Substitutions in a minibinder against a bacterial DUF4198 domain-containing protein

The binder covered a surface of a bacterial DUF4198 domain-containing protein where loops bearing histidine and proline lie alongside arginine side chains. This surface offered rings to pack against and positive charges to pair with.

Target sequence: MKGMLKCVGLSAVLVATTAFAHHGWSEYDSSKALQLQGTIEESGYSHPHGFVRLKTADKTWNVVLAPPSRMENRGLTKEMLKVGNQASVVGYQNRSKPEELRAERITIGDKTTELR

Starting minibinder, 94 residues: SRAEEEARKAILKPILLRRLIRRARKYASNKRTRRRLIRIVREYQRNDKASADVFFKQMASVIKRQMRKSSKRERRRLMKILKLLWYFMDKVAA

Here is the predicted structure of the unmutated complex.
């Protein structure tokens, strides 16, 4: 009987854990983190999430950022995303949109902001 | 840790979705709009694999459409629903 109570408690925890399978990020290839470096050509600071168009050596990427409130709370301001700024991002490519990446982290100057 | 953050989001998600339904009931005076908002939330609750971005777009479209044909007072009320939707996207989905 004691082992069955432990199994029941463990099963409840396991079910809750599996329910967390990264909703909202599921269209991105989480198996390969990419690092991009480039110049911001365009940006947006709006709901449901901001963006930058990032010109890299190879191509221009559409980079999905965080909601404005999260960016503001973590110190990533609209001014930091202005056209001409250099940025480095780490994120995951959209499986069906090869030039789109969702960033989990962005670095501008010496400031790195976690976005996820 | 990432696992701890995901556990917190799972606790918040049902709470905030129920709160969205309550605000739709309280602040959406137009009956058709209120029913549509509640339906969208309930459909999202039932589908484990539903996209949060699609959910946001569906909700925001209905709210903004109703705002365009509403008084200033009614727009302020609808904004309370929209602001909770923004908070949900920040804390749970995005």
């Amino acid at each position: 009987m004691k082992g069955m109570l432990k199994c029941v408690g463990l099963s409840a925890v396991l079910v809750a854990t599996t329910a967390f399978a990264h909703h909202g990020w599921s269209e991105y290839d989480s198996s390969k983190a990419l690092q991009l470096q480039g110049t911001i050509e365009e940006s947006g600071y709006s709901h449901p999430h901001g963006f930058v168009r990032l010109k890299t050596a190879d191509k221009t990427w559409n980079v999905v950022l965080a909601p404005p409130s999260r960016m503001e709370n973590r110190g990533l301001t609209k001014e930091m995303l202005k056209v001409g700024n250099q940025a480095s991002v780490v994120g995951y490519q959209n499986r069906s949109k090869p030039e789109e990446l969702r960033a989990e982290r962005i670095t501008i100057g010496d400031k790195t902001t976690e976005l996820r | 840790s990432r696992a701890e953050e995901e556990a917190r989001k799972a606790i918040l998600k049902p709470i905030l979705l129920r709160r969205l339904i309550r605000r739709a009931r309280k602040y959406a005076s137009n009956k058709r709009t209120r029913r549509r908002l509640i339906r969208i939330v309930r459909e999202y609750q039932r589908n484990d694999k539903a996209s949060a971005d699609v959910f946001f777009k569906q909700m925001a479209s209905v709210i903004k459409r109703q705002m365009r044909k509403s008084s200033k007072r009614e727009r302020r009320r609808l904004m309370k629903i929209l602001k909770l939707l923004w908070y949900f996207m920040d804390k749970v989905a995005a």

In the starting model, binder helix 1 met target H22 and R116, and helix 3 covered target H47, P48 and H49. Helix 4 and the C terminus reached target H47, P67 and R70. All structures were predicted, and each effect was computed by comparing modelled interfaces, not measured.

1. Binder W86, in helix 4, rested against target H47 before the substitution W86→Q. The change was predicted to be deleterious, and the starting design remained the current lead. The candidate could not be placed reliably on the target. Glutamine may have been a poor replacement for the flat indole against the histidine ring in this arrangement.

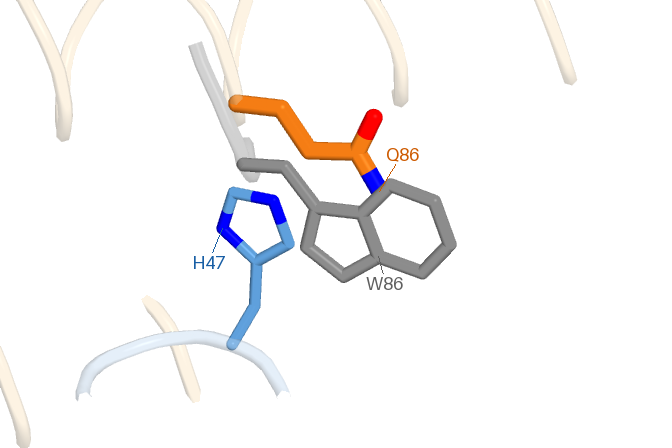
Binder W86→Q is shown near target H47, with the old side chain gray, the new one orange and the target blue. The close-ups each come from a single predicted structure, whose polar contacts are dashed; the description keeps to bonds found in a majority of the models.

2. M89→Q replaced a helix 4 methionine that only grazed target P48, P67 and R70. It was computed to be unfavorable and was dropped. No dependable binding geometry emerged, though an amide may have been costly to shield from water beside the prolines.

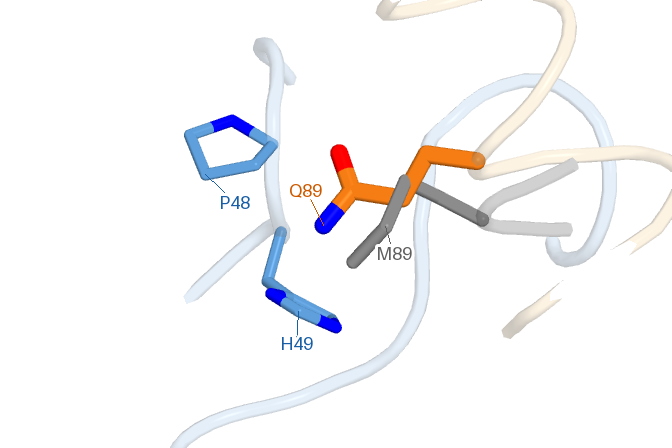
Binder M89→Q is shown with target P48 and H49.

3. This candidate combined A7→L in helix 1, D48→F in a loop and D90→N in helix 4. Binder A7 and D48 had no consistent target contact, whereas D90 formed a salt bridge and a backbone hydrogen bond with target R70. The set was predicted to be strongly deleterious and gave no reliable complex. Loss of the charge pairing was a plausible cause, but the other substitutions could have contributed.

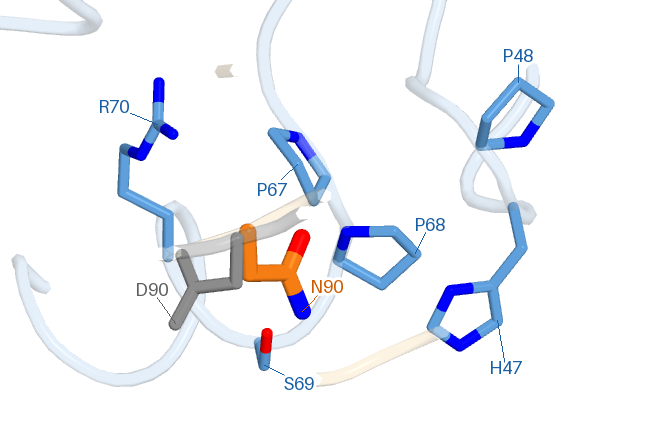
Binder D90→N is laid onto the earlier pose, near target P67, S69 and R70.

4. A10→E altered a helix 1 residue with no lasting target contact. It came with A94→W at the C terminus, where alanine touched target P67 and made a backbone hydrogen bond to target R70. The pair was predicted to be beneficial and became the current lead. In a shifted pose, binder E10 lay against target H23 and hydrogen-bonded to it. Binder W94 contacted target H49, V64, P67 and R102, with backbone hydrogen bonds to R70 and R102. The indole probably covered surface that a methyl group could not reach, although either substitution may have supplied the gain.

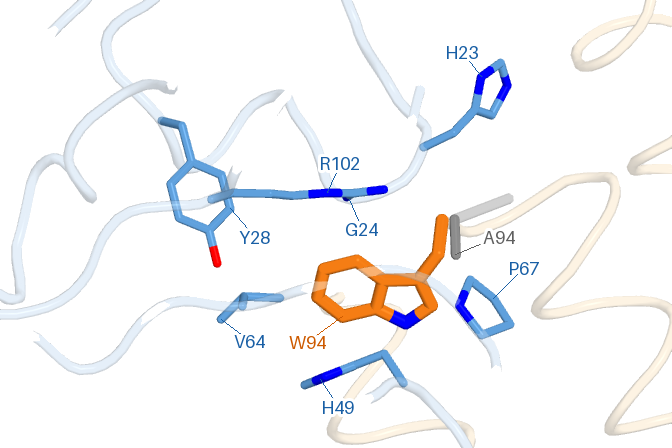
Binder A94→W is shown among target residues including H49, V64, P67 and R102.

5. S51→V changed a binder loop residue that skimmed target E27, and V92→L a helix 4 residue just within reach of target H23. Together they were computed to be strongly unfavorable. No trustworthy pose resulted, and such marginal contacts did not explain the loss.

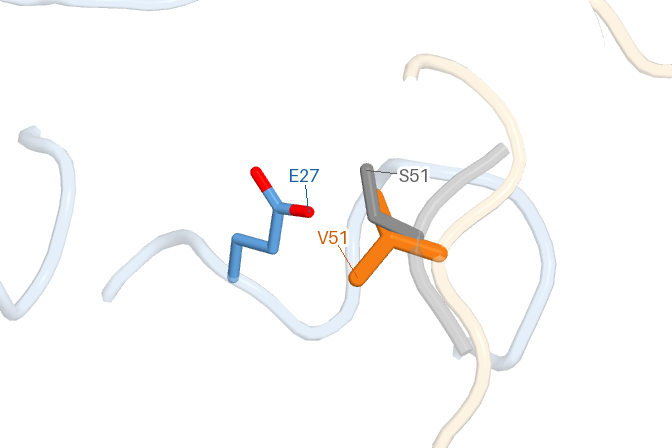
Binder S51→V is overlaid on the earlier pose beside target E27.

6. R2→W, D53→A and M89→S were made together. Binder R2, in helix 1, formed a salt bridge with target E104 but also lay against the like-charged target R116. Binder D53, in helix 3, brushed target P48 and H49, and binder M89 rested on that proline. The predicted effect was neutral, and the current lead was kept. Binder W2 contacted target H22 and R116, S89 still met target P48, and A53 had no regular partner. New packing and reduced repulsion may have offset the lost salt bridge.

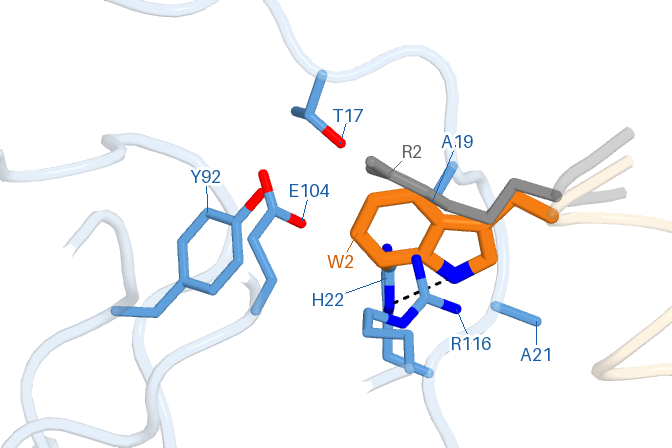
Binder R2→W is shown with target residues including H22, E104 and R116.

7. K49→G removed a binder loop side chain that had no stable contact with the target. It was predicted to be neutral and was not retained. Glycine likewise found no partner, consistent with a position outside the interface, although binder E6 gained contact with target H23.

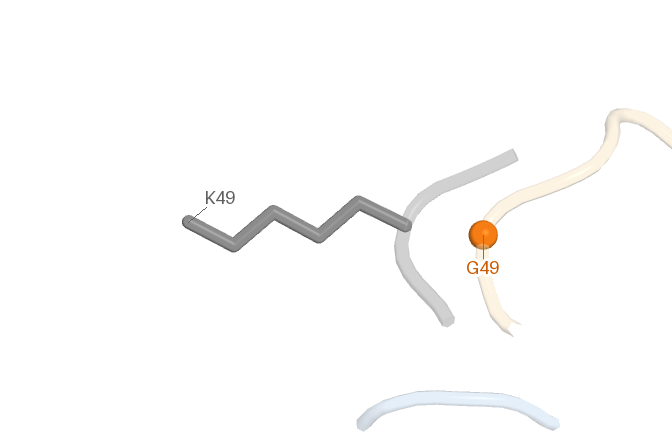
Binder K49→G is shown with no target residue near enough to draw.

8. Binder F56, in helix 3, lay across target H47 and P48, and F56→W enlarged its ring. The prediction was neutral, leaving the current lead in place. Tryptophan met the same residues, so its extra area apparently added little.

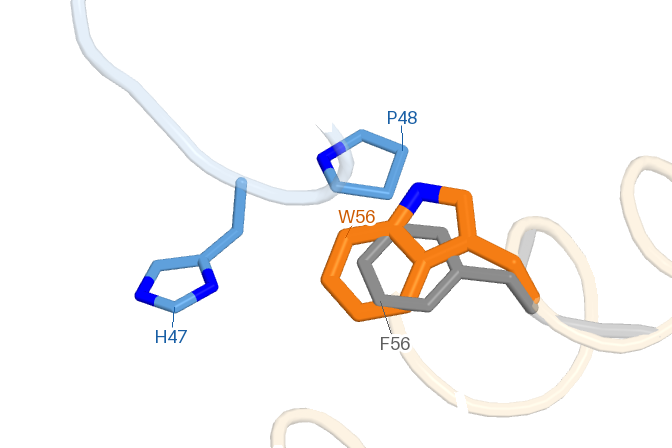
Binder F56→W is shown by target H47 and P48, with the old binder laid onto the new pose.

9. E5→W and K9→R in helix 1 accompanied F56→L. Binder E5 and K9 lightly touched target R116 and H23, respectively, while F56 covered target H47 and P48. The combination was computed to be strongly unfavorable. Without a reliable pose, the effect of bulkier helix 1 residues could not be separated from that of removing the ring.

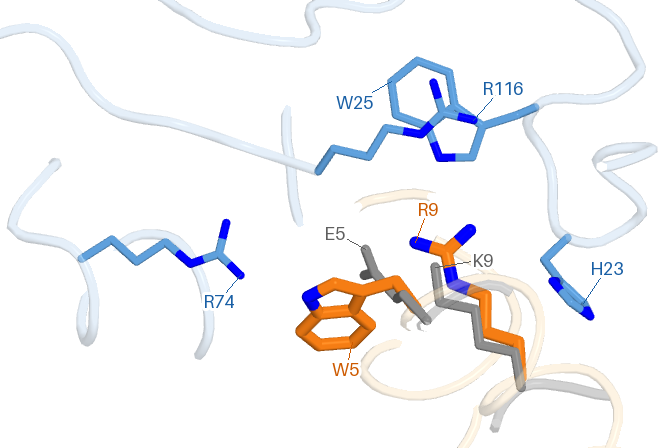
Binder K9→R and E5→W are laid onto the earlier pose, with target H23, W25, R74 and R116.

10. This candidate carried E10→D, D48→P and F56→Y. Binder E10 had touched and hydrogen-bonded to target H23, D48 had no regular partner, and F56 sat on target H47 and P48. The set was predicted to be beneficial, and all three substitutions entered the current lead. Binder D10 kept the hydrogen bond, Y56 kept the ring contacts, and binder P48 stayed out of the interface. The contacts did not explain the gain, though proline may have stiffened the binder loop.

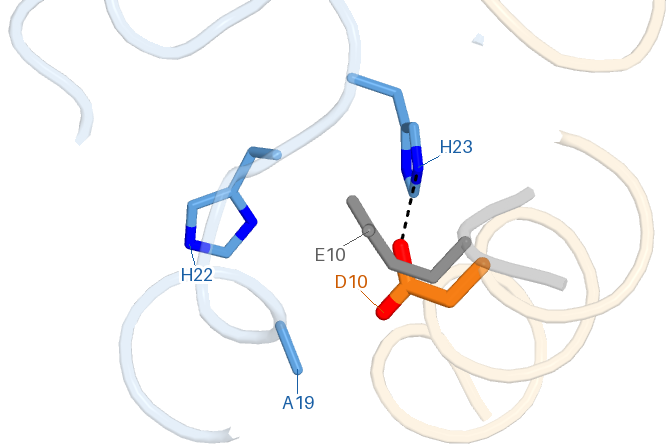
Binder E10→D is shown with target A19, H22 and H23.

11. R2→Y replaced the binder arginine beside target E104 and R116, and M89→W the methionine on target P48. Predicted to be neutral, the pair was not carried forward. Binder Y2 contacted target H22 and R116 and hydrogen-bonded to the latter, while W89 lay on target P48 and hydrogen-bonded to its backbone. The pose also moved, separating binder Y56 from target H47 and bringing binder D53 near the like-charged target E27. Gains and losses may have cancelled.

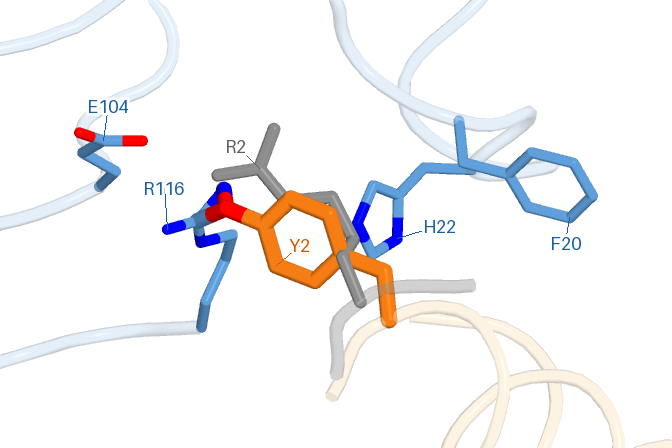
Binder R2→Y is shown with target F20, H22, E104 and R116.

12. Y56→H put a smaller, more polar ring where tyrosine met target H47 and P48. The effect was predicted to be neutral, and tyrosine was kept. Histidine touched only target P48, suggesting that contact with target H47 from this position was dispensable.

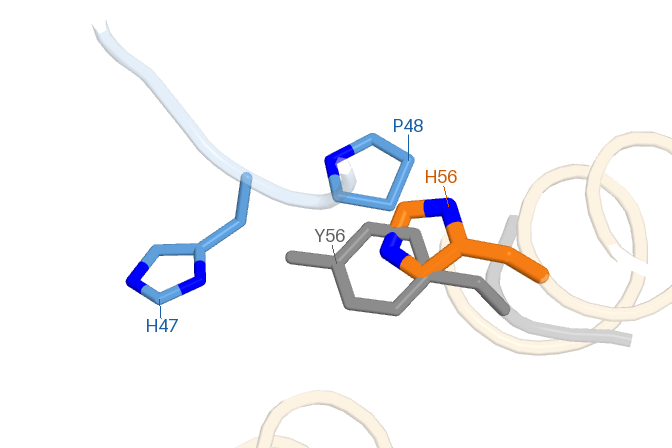
Binder Y56→H is shown beside target H47 and P48.

13. R2→K, K9→A and Y56→R were combined. In the current lead, binder R2 paired with target E104 and touched R116, binder K9 lay along target H23, and binder Y56 covered target H47 and P48. This candidate was predicted to be strongly deleterious, and its placement was uncertain. Lost packing at position 9, or an added positive charge facing an arginine-bearing surface, could have been responsible.

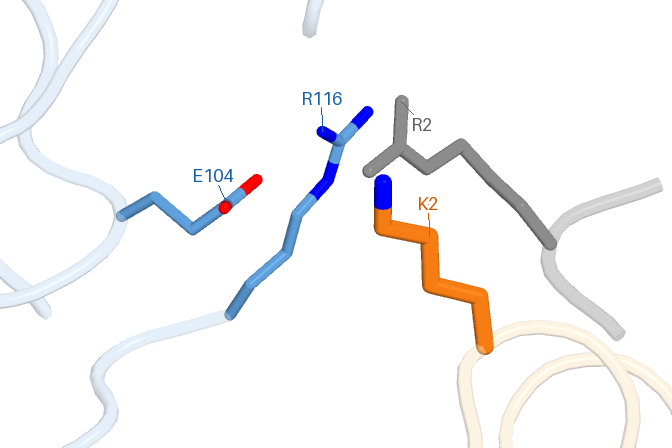
Binder R2→K is shown with target E104 and R116.

14. D10→F and D90→N replaced two binder carboxylates. D10 had hydrogen-bonded to target H23. D90 had touched target P67, hydrogen-bonded to target S69, and held target R70 through a salt bridge and a backbone hydrogen bond. The pair was computed to be strongly unfavorable, with no credible pose. As in candidate 3, the result suggested a role for the charge at position 90 without isolating it.

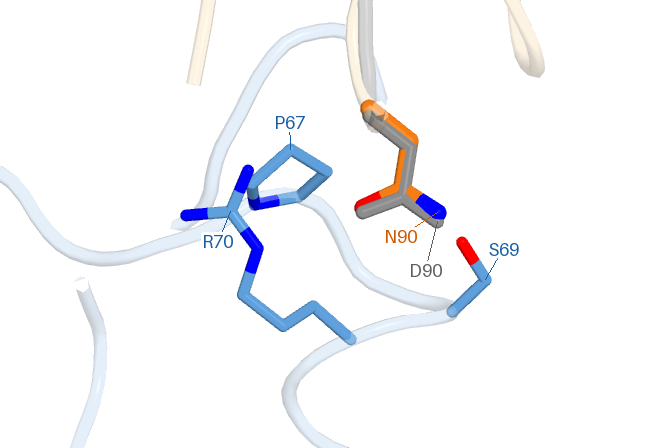
Binder D90→N is overlaid on the earlier pose, with target P67, S69 and R70.

15. K9→N was paired with W94→R. Binder K9 rested on target H23, while W94 contacted target G24, H49, V64, P67 and R102 and made hydrogen bonds involving backbone with target L65 and R102. A strongly deleterious effect was predicted. In the altered pose, binder N9 had no consistent contact. Binder R94 made backbone-mediated hydrogen bonds with target R102 and R116 but sat near target R70 and R74. Charge repulsion probably compounded the lost packing.

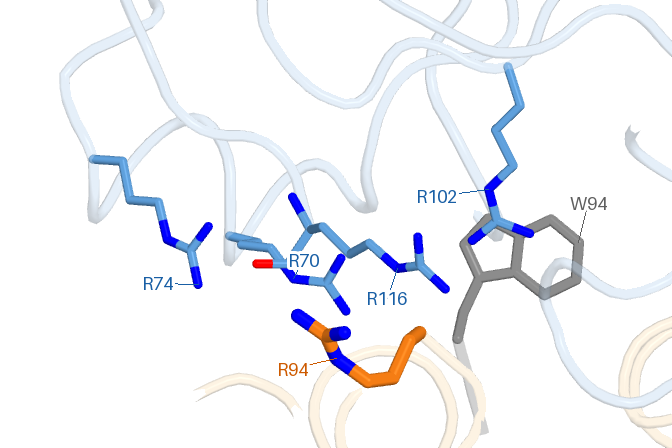
Binder W94→R is shown with target R70, R74, R102 and R116, with the old binder laid onto the new pose.

16. W94→D alone replaced the same tryptophan, which spanned the target patch around V64, P67 and R102. It was computed to be strongly unfavorable. Binder D94 nevertheless formed salt bridges with target R70 and R102, a hydrogen bond to target H49, and backbone hydrogen bonds with target H23 and G24. Binder M89 lost contact with target P48. Complementary charge apparently could not compensate for the broad packing of the indole.

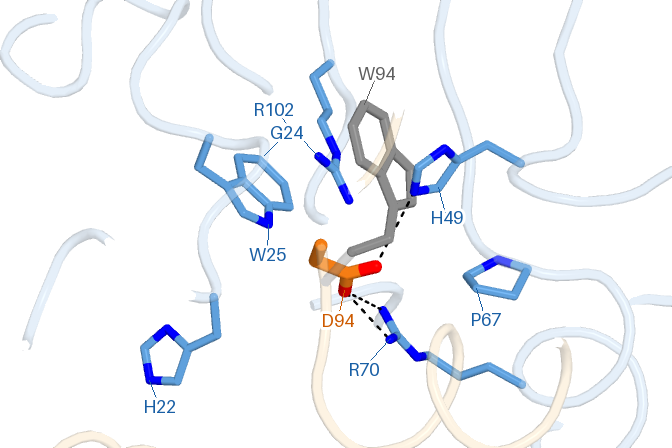
Binder W94→D is shown with target residues including G24, H49, R70 and R102.

17. Y56→L and W86→S replaced two binder aromatics that touched target H47, with Y56 also on target P48. The pair was predicted to be neutral and was not adopted. The binder repositioned so that S86 touched and hydrogen-bonded to target H47 and P48, the latter through its backbone, while L56 had no steady partner. Binder A60 reached target P48, and binder D53 formed a salt bridge with target R102. Meanwhile, binder R2 left target E104 and R116, and binder K57 approached the like-charged target K97. The rearrangement may have compensated for the missing rings.

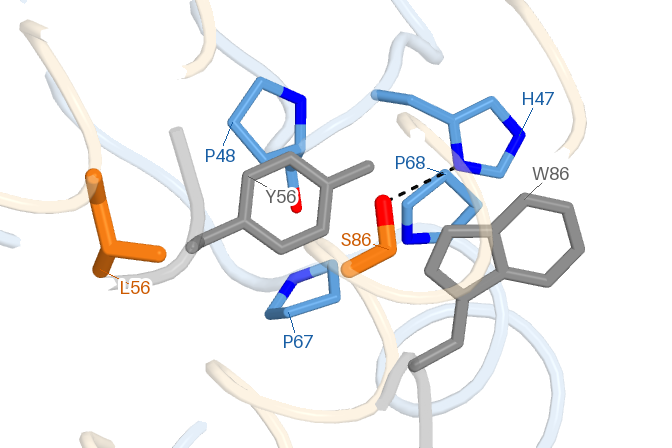
Binder W86→S and Y56→L are shown with target H47, P48, P67 and P68.

18. K57→F replaced a helix 3 lysine that had no persistent target contact in the current lead. The substitution was predicted to be strongly beneficial and was retained. Binder F57 settled on target P48, probably because an aromatic face suits the nonpolar proline ring. As the pose shifted, binder D90 packed against target R70, and binder A93 and W94 gained backbone hydrogen bonds to target R102 and W25, respectively. D90 lost its bond to target S69, and W94 lost its contact with target H49 and its bond to the target L65 backbone. Some of the gain may therefore have come from reseating the C terminus.

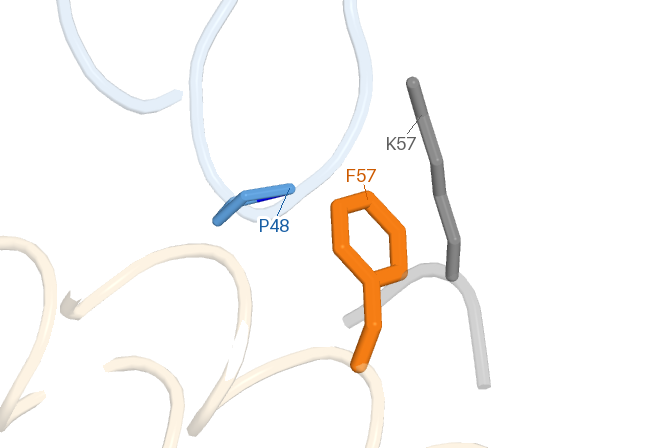
Binder K57→F is shown beside target P48.

Candidate 18 was the best design overall and was computed to be far more favorable than the start. It carried A10→D, D48→P, F56→Y, K57→F and A94→W, and its interface was predicted with confidence.

Final sequence: SRAEEEARKDILKPILLRRLIRRARKYASNKRTRRRLIRIVREYQRNPKASADVFYFQMASVIKRQMRKSSKRERRRLMKILKLLWYFMDKVAW

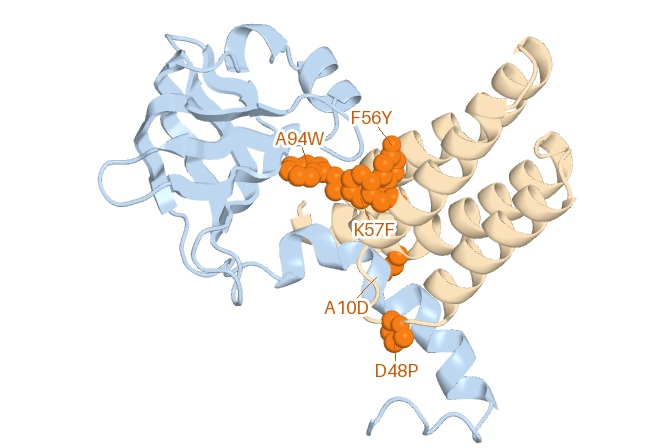
The final complex is shown with the target pale blue, the binder pale orange and side chains that differ from the start as orange spheres.

The predictions favored a large aromatic residue at binder position 94 and phenylalanine at 57, each supported by a single substitution. In the final model, W94 lay against target W25, V64, L65, A66, P67, R70, R102 and L115, while F57 joined binder Y56, W86 and M89 around target H47 and P48. The predictions also appeared to favor aspartate at 90 facing target R70, and lysine at 9 and an acidic residue at 10 near target H23. Those positions were never varied alone, and the H23 contacts were not among those of the final interface.

Binder position 56 accepted several kinds of ring, and positions 2 and 89 tolerated some changes in combination. The predictions argued against glutamine at 86 or 89 in the starting background, and against combinations that neutralized D90. They also disfavored trading W94 for a charged residue, even one that formed new salt bridges with the target's arginines.